Q: The target is an MmcQ/YjbR family DNA-binding protein from Actinomycetes: MCEFPFREPITRAPDPASPSPQRASSCHSEDVATEDDVRRLALALPGVEERTAYGTPAFYAGGRIFLRLRDKPEALVAWCSDLGEREALLASDPDVFFTIDHYAGHASVLVRLERIGVDELAEVIEDAWRARAPQLS

The starting binder is this nanobody: EVQLLESGGGEVQPGGSLRLSCAASGFTVSTYPMHWYRQAPGKQREWVSTIQRSGRAIYAESVKGRFTISRDNAKNTLYLQMSSLRAEDTAVYYCARRNPDYPDQTVWGQGTLVTVKP

Here is the predicted structure of the unmutated complex.
Amino acid sequence: MCEFPFREPITRAPDPASPSPQRASSCHSEDVATEDDVRRLALALPGVEERTAYGTPAFYAGGRIFLRLRDKPEALVAWCSDLGEREALLASDPDVFFTIDHYAGHASVLVRLERIGVDELAEVIEDAWRARAPQLS
Amino acid sequence: EVQLLESGGGEVQPGGSLRLSCAASGFTVSTYPMHWYRQAPGKQREWVSTIQRSGRAIYAESVKGRFTISRDNAKNTLYLQMSSLRAEDTAVYYCARRNPDYPDQTVWGQGTLVTVKP
Repeated sequence: MCEFPFREPITRAPDPASPSPQRASSCHSEDVATEDDVRRLALALPGVEERTAYGTPAFYAGGRIFLRLRDKPEALVAWCSDLGEREALLASDPDVFFTIDHYAGHASVLVRLERIGVDELAEVIEDAWRARAPQLS
Repeated sequence: EVQLLESGGGEVQPGGSLRLSCAASGFTVSTYPMHWYRQAPGKQREWVSTIQRSGRAIYAESVKGRFTISRDNAKNTLYLQMSSLRAEDTAVYYCARRNPDYPDQTVWGQGTLVTVKP
């Protein structure tokens, strides 16, 4: 969100004389996804609540987990509708989507947050929610 | 009663285009992730493309930029628009629905043959 770039630059007197910051180009670094983005995007979906699973944040839709943040490896675990969807994501962009032996045979993928844009992350989160939410039948 | 029926295959020159169709019956195509696979003679079946329930399209690297998956919910039909076809795209193409409750039970169509010839 880039609406915060120096509200009302002012003249000289007691103002901070900060002319170069009006170029606010650093707002573009917000393209990298963060844990705060995961929380914001997940909690905006219907019926989602945050809990703790195995010491890290996890998100549930109608009592069913669909996302979990992990520390080791650092990644977001996102559920899928089926193993075909898992295969599709893993094959489509291996720099972003991966798995580890612990999740062998599970309909889930791990997401490298530092490699995914916020818009694509929102789609992944919504798809995981659709995979697990009870009202999707 | 759940059935998938592929059509639209045929012979085409390199660089040509084809649109494959997969007519679904017994379920609503937009309520499941839907997949295209292909199998060349003597090779294992390989994943080609997926359309997620949200409508998001995902492609194998070998077809990205050349193939487009889509669906028409009014006709309950899945499509694969193929362009810039190459000899390596020669295969029988299958559409598939997976069952999240019974992972062993994938519904396959009978397949449609695509042959890319000089």

How does it sit on the target?

A: All structures and binding outcomes here are computed estimates, not measurements. Residues are numbered sequentially along each chain, without an antibody scheme.

The nanobody covers a target helix running from Leu83 to Ser92, resting His35, Trp47, Thr50, Gln52, Ile58 and Arg98 against it. Its Pro33 meets target Ser81 in the preceding loop. From CDR2, Arg53, Ser54 and Arg56 make polar contacts with a second helical stretch of the target, between Glu120 and Arg130.

Q: What happens with tyrosine in place of the binder's Asp104?

A: This CDR3 aspartate has no lasting contact with the target. The mutation is predicted to improve binding greatly, and the variant becomes the best design so far. Tyr104 lies against target Ala107, and the nanobody shifts. Some CDR2 contacts go, but binder His35 reaches target Asp82, binder Trp47 meets target Glu87, and binder Arg53 forms a salt bridge with target Glu126. The gain may reflect both the tyrosine's fit and this wider adjustment.

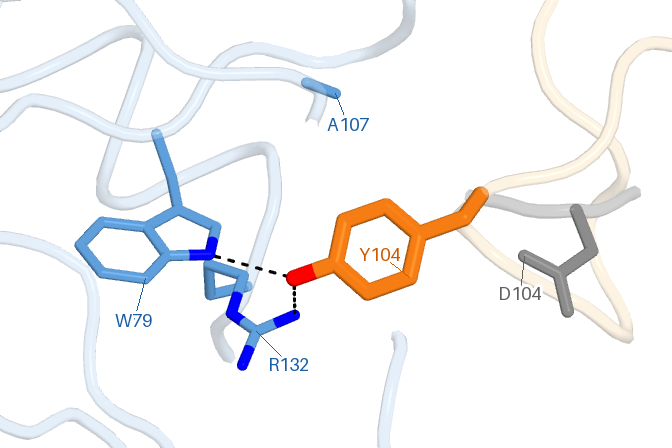
Tyrosine (orange) in place of binder Asp104 (gray), with the old binder overlaid on the new pose and target Trp79, Ala107 and Arg132 in blue. The close-ups each come from a single predicted structure, whose polar contacts are dashed; a bond that most other predictions lack is treated as absent in the text.

Q: And arginine in place of that Tyr104?

A: The tyrosine rests on target Ala107. With arginine, predicted affinity is much lower. The new side chain only grazes target Leu83, and the nanobody moves, gaining some contacts but losing packing at its His35 and Trp47. A flexible, charged group probably suits this small nonpolar patch poorly.

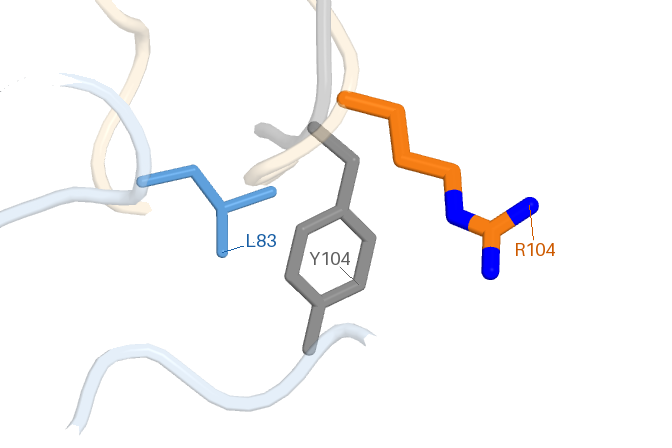
Arginine in place of binder Tyr104 near target Leu83, with the old binder overlaid on the new pose.

Q: What about glutamate in place of Pro33, in CDR1?

A: The proline sits against target Ser81 and Glu85. This mutation is expected to hurt badly, and no reliable binding arrangement emerges. Losing the compact, rigid ring may be the cause, perhaps compounded by putting an acid beside target Glu85.

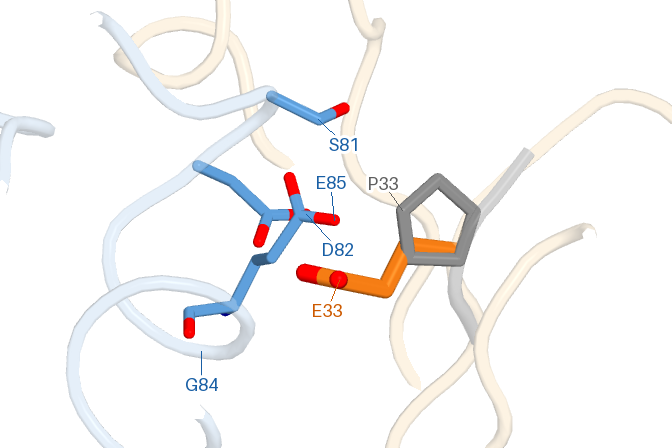
Glutamate in place of binder Pro33, overlaid on the earlier pose with target Ser81, Asp82, Gly84 and Glu85.

Q: How does phenylalanine in place of binder Tyr104 fare?

A: The side chain touching target Ala107 keeps its ring and sheds only its hydroxyl. That is predicted to impair binding severely, leaving the nanobody's placement uncertain. The hydroxyl seems to matter, though the contact with Ala107 does not explain why.

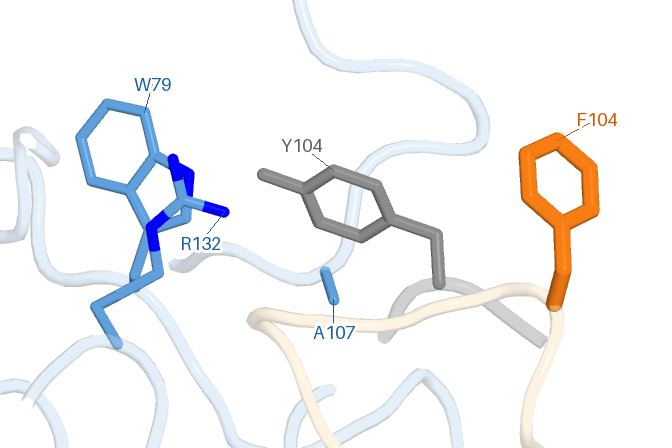
Phenylalanine in place of binder Tyr104, overlaid on the earlier pose with target Trp79, Ala107 and Arg132.

Q: In CDR2, what does asparagine in place of Arg53 do?

A: The arginine forms salt bridges with target Glu126 and Asp127, while lying against the like-charged target Arg130. Predicted affinity is far lower with asparagine. It still touches Arg130, but both bridges vanish, and a shift pulls binder Tyr104 off target Ala107. Pairing with the two acids apparently outweighs the nearby repulsion.

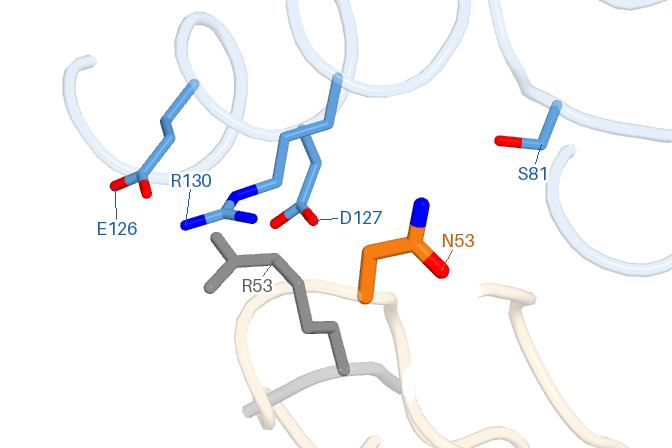
Asparagine in place of binder Arg53, with target Ser81, Glu126, Asp127 and Arg130.

Q: And valine in place of the binder's Ile58?

A: Isoleucine contacts target Ala88 and Ser92. Trimming it by one carbon is expected to hurt considerably. Valine keeps both contacts and adds target Ala91, but the nanobody moves and its Pro33 leaves target Ser81. The longer side chain may set a spacing that suits the rest of the interface.

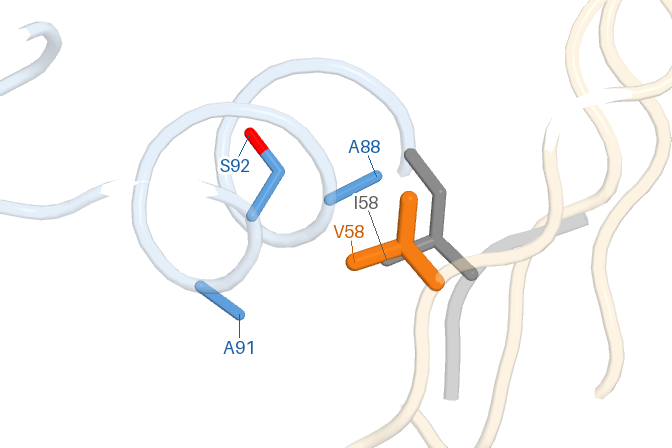
Valine in place of binder Ile58, with target Ala88, Ala91 and Ser92.

Q: What about methionine in place of binder Tyr104?

A: The tyrosine's partner is still target Ala107. Methionine is predicted to impair binding, though less than arginine or phenylalanine. It nestles against target Leu83, His106 and Ala107, so touching more residues is not enough. Its pliable chain may fit the patch without supplying what a hydroxyl-bearing ring does.

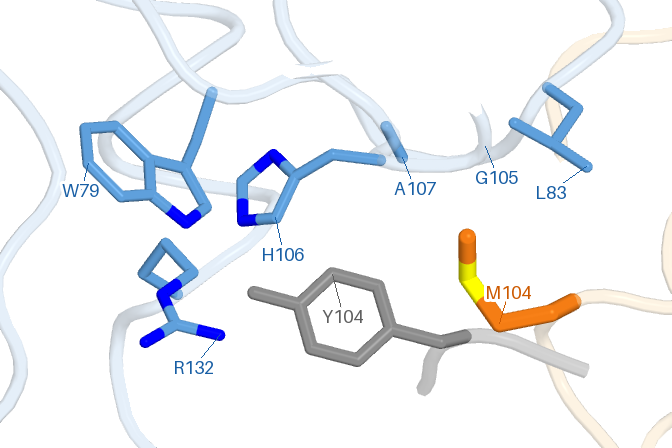
Methionine in place of binder Tyr104, with target residues including Leu83, His106 and Ala107.

Q: What follows from tyrosine in place of His35, in CDR1?

A: The histidine hydrogen-bonds to target Asp82 and fits against that residue, Gly84 and Glu85. Predicted affinity is much lower for this variant, which has no well-defined position on the target. Tyrosine may be too large for a spot so close to the helix.

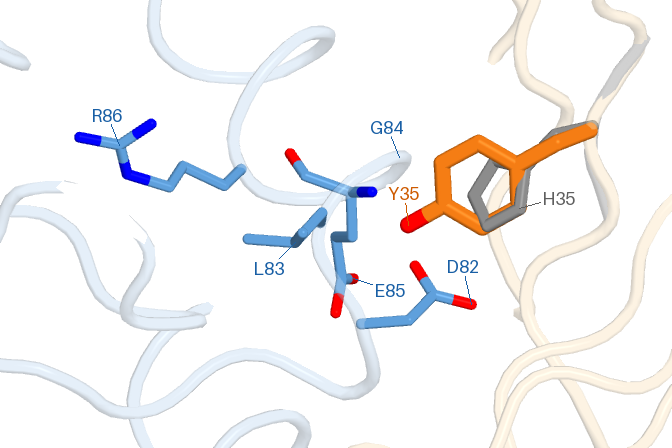
Tyrosine in place of binder His35, overlaid on the earlier pose with target Asp82 through Arg86.

Q: And alanine in place of Gln105, in CDR3?

A: The glutamine makes no persistent contact with the target. Alanine is expected to help, and it joins Tyr104 in the best design so far. It has no persistent contact either, so the contacts leave the gain unexplained. An effect on the loop's shape is one possibility.

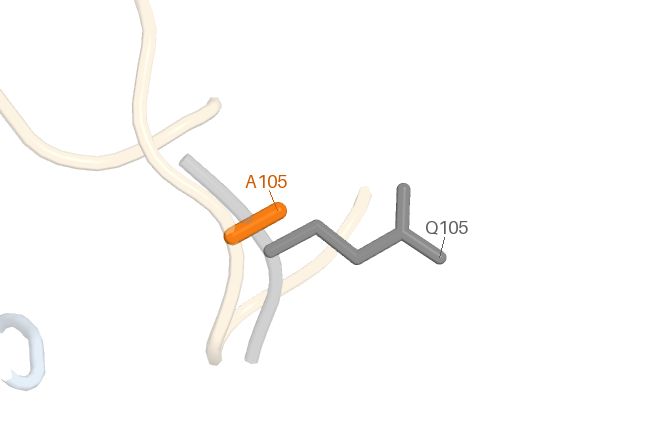
Alanine in place of binder Gln105, with no target residue near enough to be drawn.

Q: How about proline in place of binder Arg53?

A: The arginine still pairs with target Glu126 and Asp127 and leans on Arg130. Proline is predicted to impair binding sharply, with no trustworthy model of the complex. Like asparagine, it lacks the charge for those bridges, and it may also distort CDR2.

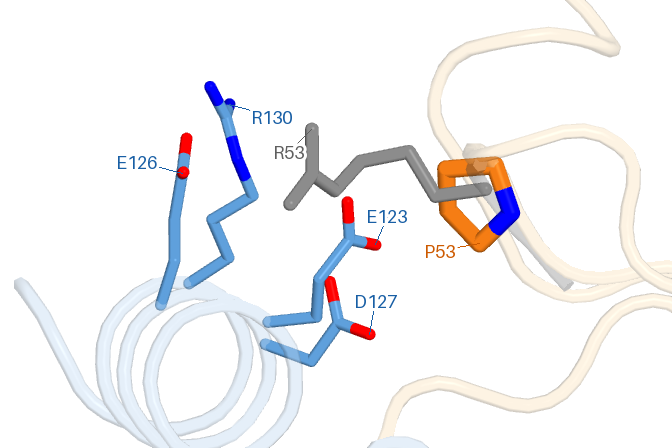
Proline in place of binder Arg53, overlaid on the earlier pose with target Glu123, Glu126, Asp127 and Arg130.

Q: What does leucine in place of Arg98 do in CDR3?

A: This arginine lies against target Ser81 and Asp82. Its backbone hydrogen-bonds to Asp82, and its side chain to the backbone of target Ala131. The mutation is expected to hurt a great deal. Leucine retains only the packing against Asp82, and as the nanobody shifts, its His35 loses target Glu85 and its Tyr104 loses target Ala107. Arginine's reach and polar tip probably help anchor the loop.

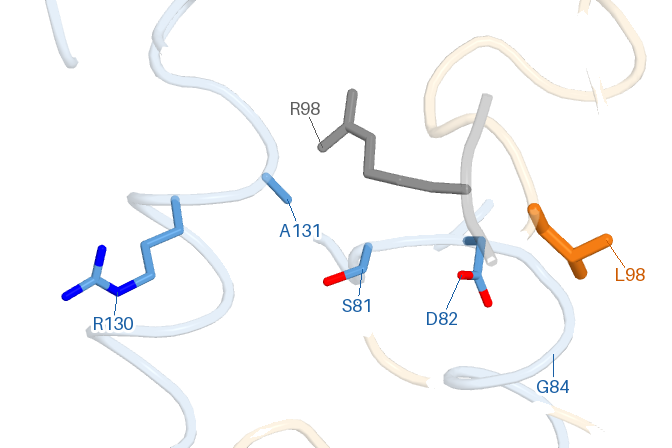
Leucine in place of binder Arg98, with target Ser81, Asp82, Gly84, Arg130 and Ala131.

Q: And leucine in place of binder Pro33?

A: The proline touches target Ser81 and Glu85. With leucine, predicted affinity is far lower, and the nanobody cannot be placed with confidence. Since an uncharged replacement fares badly too, proline's shape or rigidity is the likelier requirement.

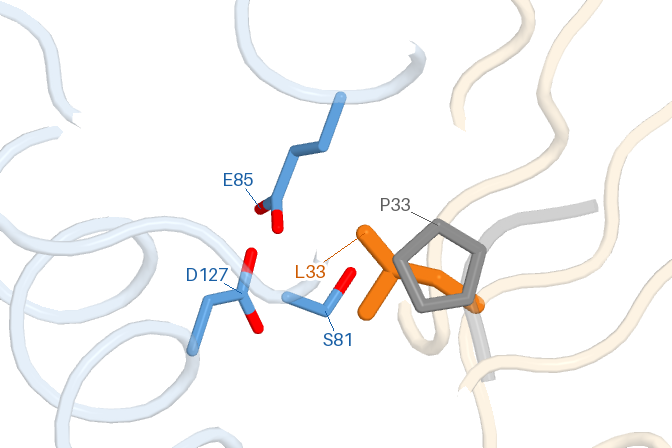
Leucine in place of binder Pro33, with target Ser81, Glu85 and Asp127.

Q: What about tryptophan in place of Gln52, in CDR2?

A: In the best design so far, the glutamine only brushes target Glu85 and Leu89. Tryptophan is predicted to impair binding greatly, and no convincing arrangement results. There may be too little room for its double ring, however light the glutamine's contact.

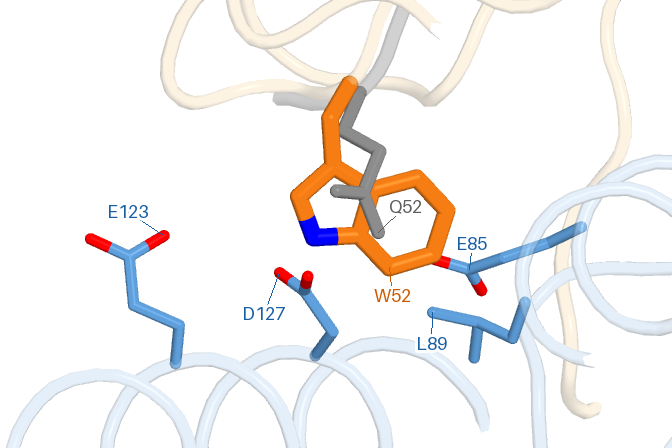
Tryptophan in place of binder Gln52, overlaid on the earlier pose with target Glu85, Leu89, Glu123 and Asp127.

Q: How does histidine in place of binder Arg56 fare?

A: The arginine makes a salt bridge with target Glu120. Replacing it is expected to hurt severely, and the binding geometry becomes uncertain. Histidine, shorter and mostly uncharged at neutral pH, probably cannot sustain that pairing.

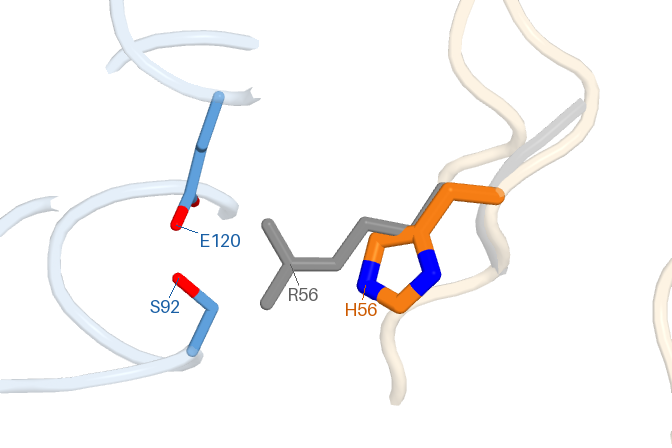
Histidine in place of binder Arg56, overlaid on the earlier pose with target Ser92 and Glu120.

Q: And leucine in place of Thr106, in CDR3?

A: The threonine has no regular partner on the target. Predicted affinity is higher with leucine, which is carried forward alongside Tyr104 and Ala105. Binder Leu106 settles against target Asp82, while the backbone of binder Arg98 gives up its hydrogen bond to that residue. The added packing plausibly more than repays the loss.

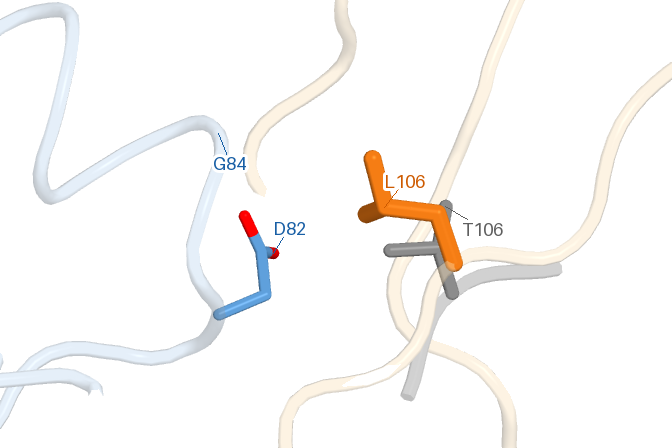
Leucine in place of binder Thr106, with target Asp82 and Gly84.

Q: What happens with histidine in place of binder Gln52?

A: The glutamine now hydrogen-bonds to target Glu85. Histidine is predicted to impair binding substantially. It preserves that bond and even adds packing against target Glu85 and Asp127, so the contacts do not account for the drop. As with tryptophan, a rigid ring may fit less comfortably than a slender amide.

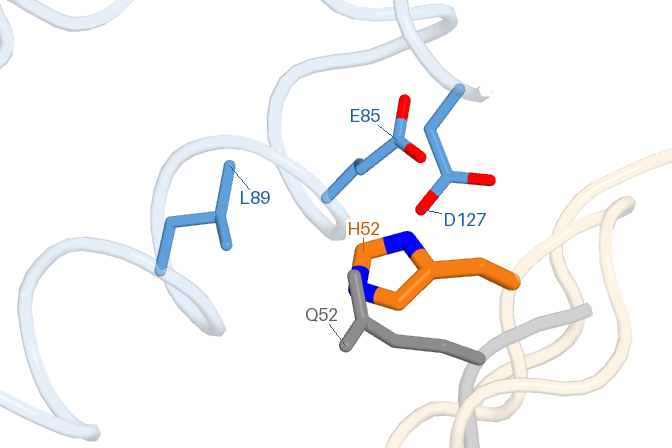
Histidine in place of binder Gln52, with target Glu85, Leu89 and Asp127.

Q: Which design comes out best overall?

A: The one with tyrosine in place of Asp104, alanine in place of Gln105 and leucine in place of Thr106: EVQLLESGGGEVQPGGSLRLSCAASGFTVSTYPMHWYRQAPGKQREWVSTIQRSGRAIYAESVKGRFTISRDNAKNTLYLQMSSLRAEDTAVYYCARRNPDYPYALVWGQGTLVTVKP

Its predicted affinity is far higher than the starting design's, and its interface is modelled with confidence. Here binder Tyr104 lies against target Leu83, His106 and Ala107 and hydrogen-bonds to His106, which may explain the value of its hydroxyl.

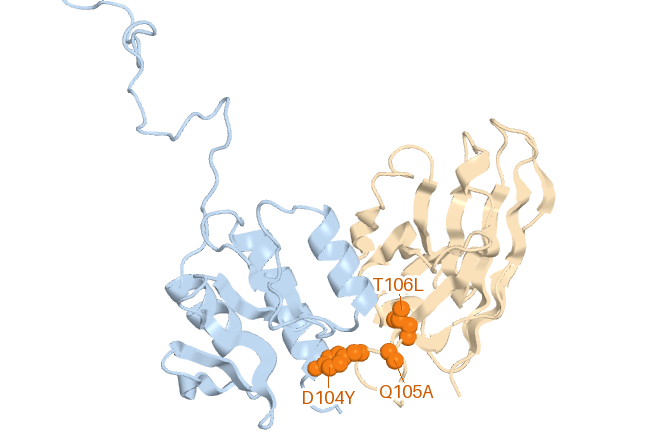
The whole final complex, with the target pale blue, the binder pale orange and the side chains that differ from the start as orange spheres.

Q: So what does this target want from a binder?

A: Along target Ser81 to Ser92, the predictions favor a close fit from the binder: compact Pro33, hydrogen-bonding His35, slender, polar Gln52 and full-length Ile58. Binder Trp47 and Thr50 also cover this helix, though no variant tests them. For the target's acidic Glu120, Glu126 and Asp127, they favor the long, positive side chains of binder Arg53 and Arg56.

In CDR3, they favor Arg98 reaching the target's backbone, Tyr104 with both ring and hydroxyl, a small alanine at 105, and leucine at 106 against target Asp82. They argue against giving up any of those arginines, replacing binder Pro33 or Tyr104, enlarging position 35, putting a ring at 52 or shortening 58, even when the substitution looks conservative.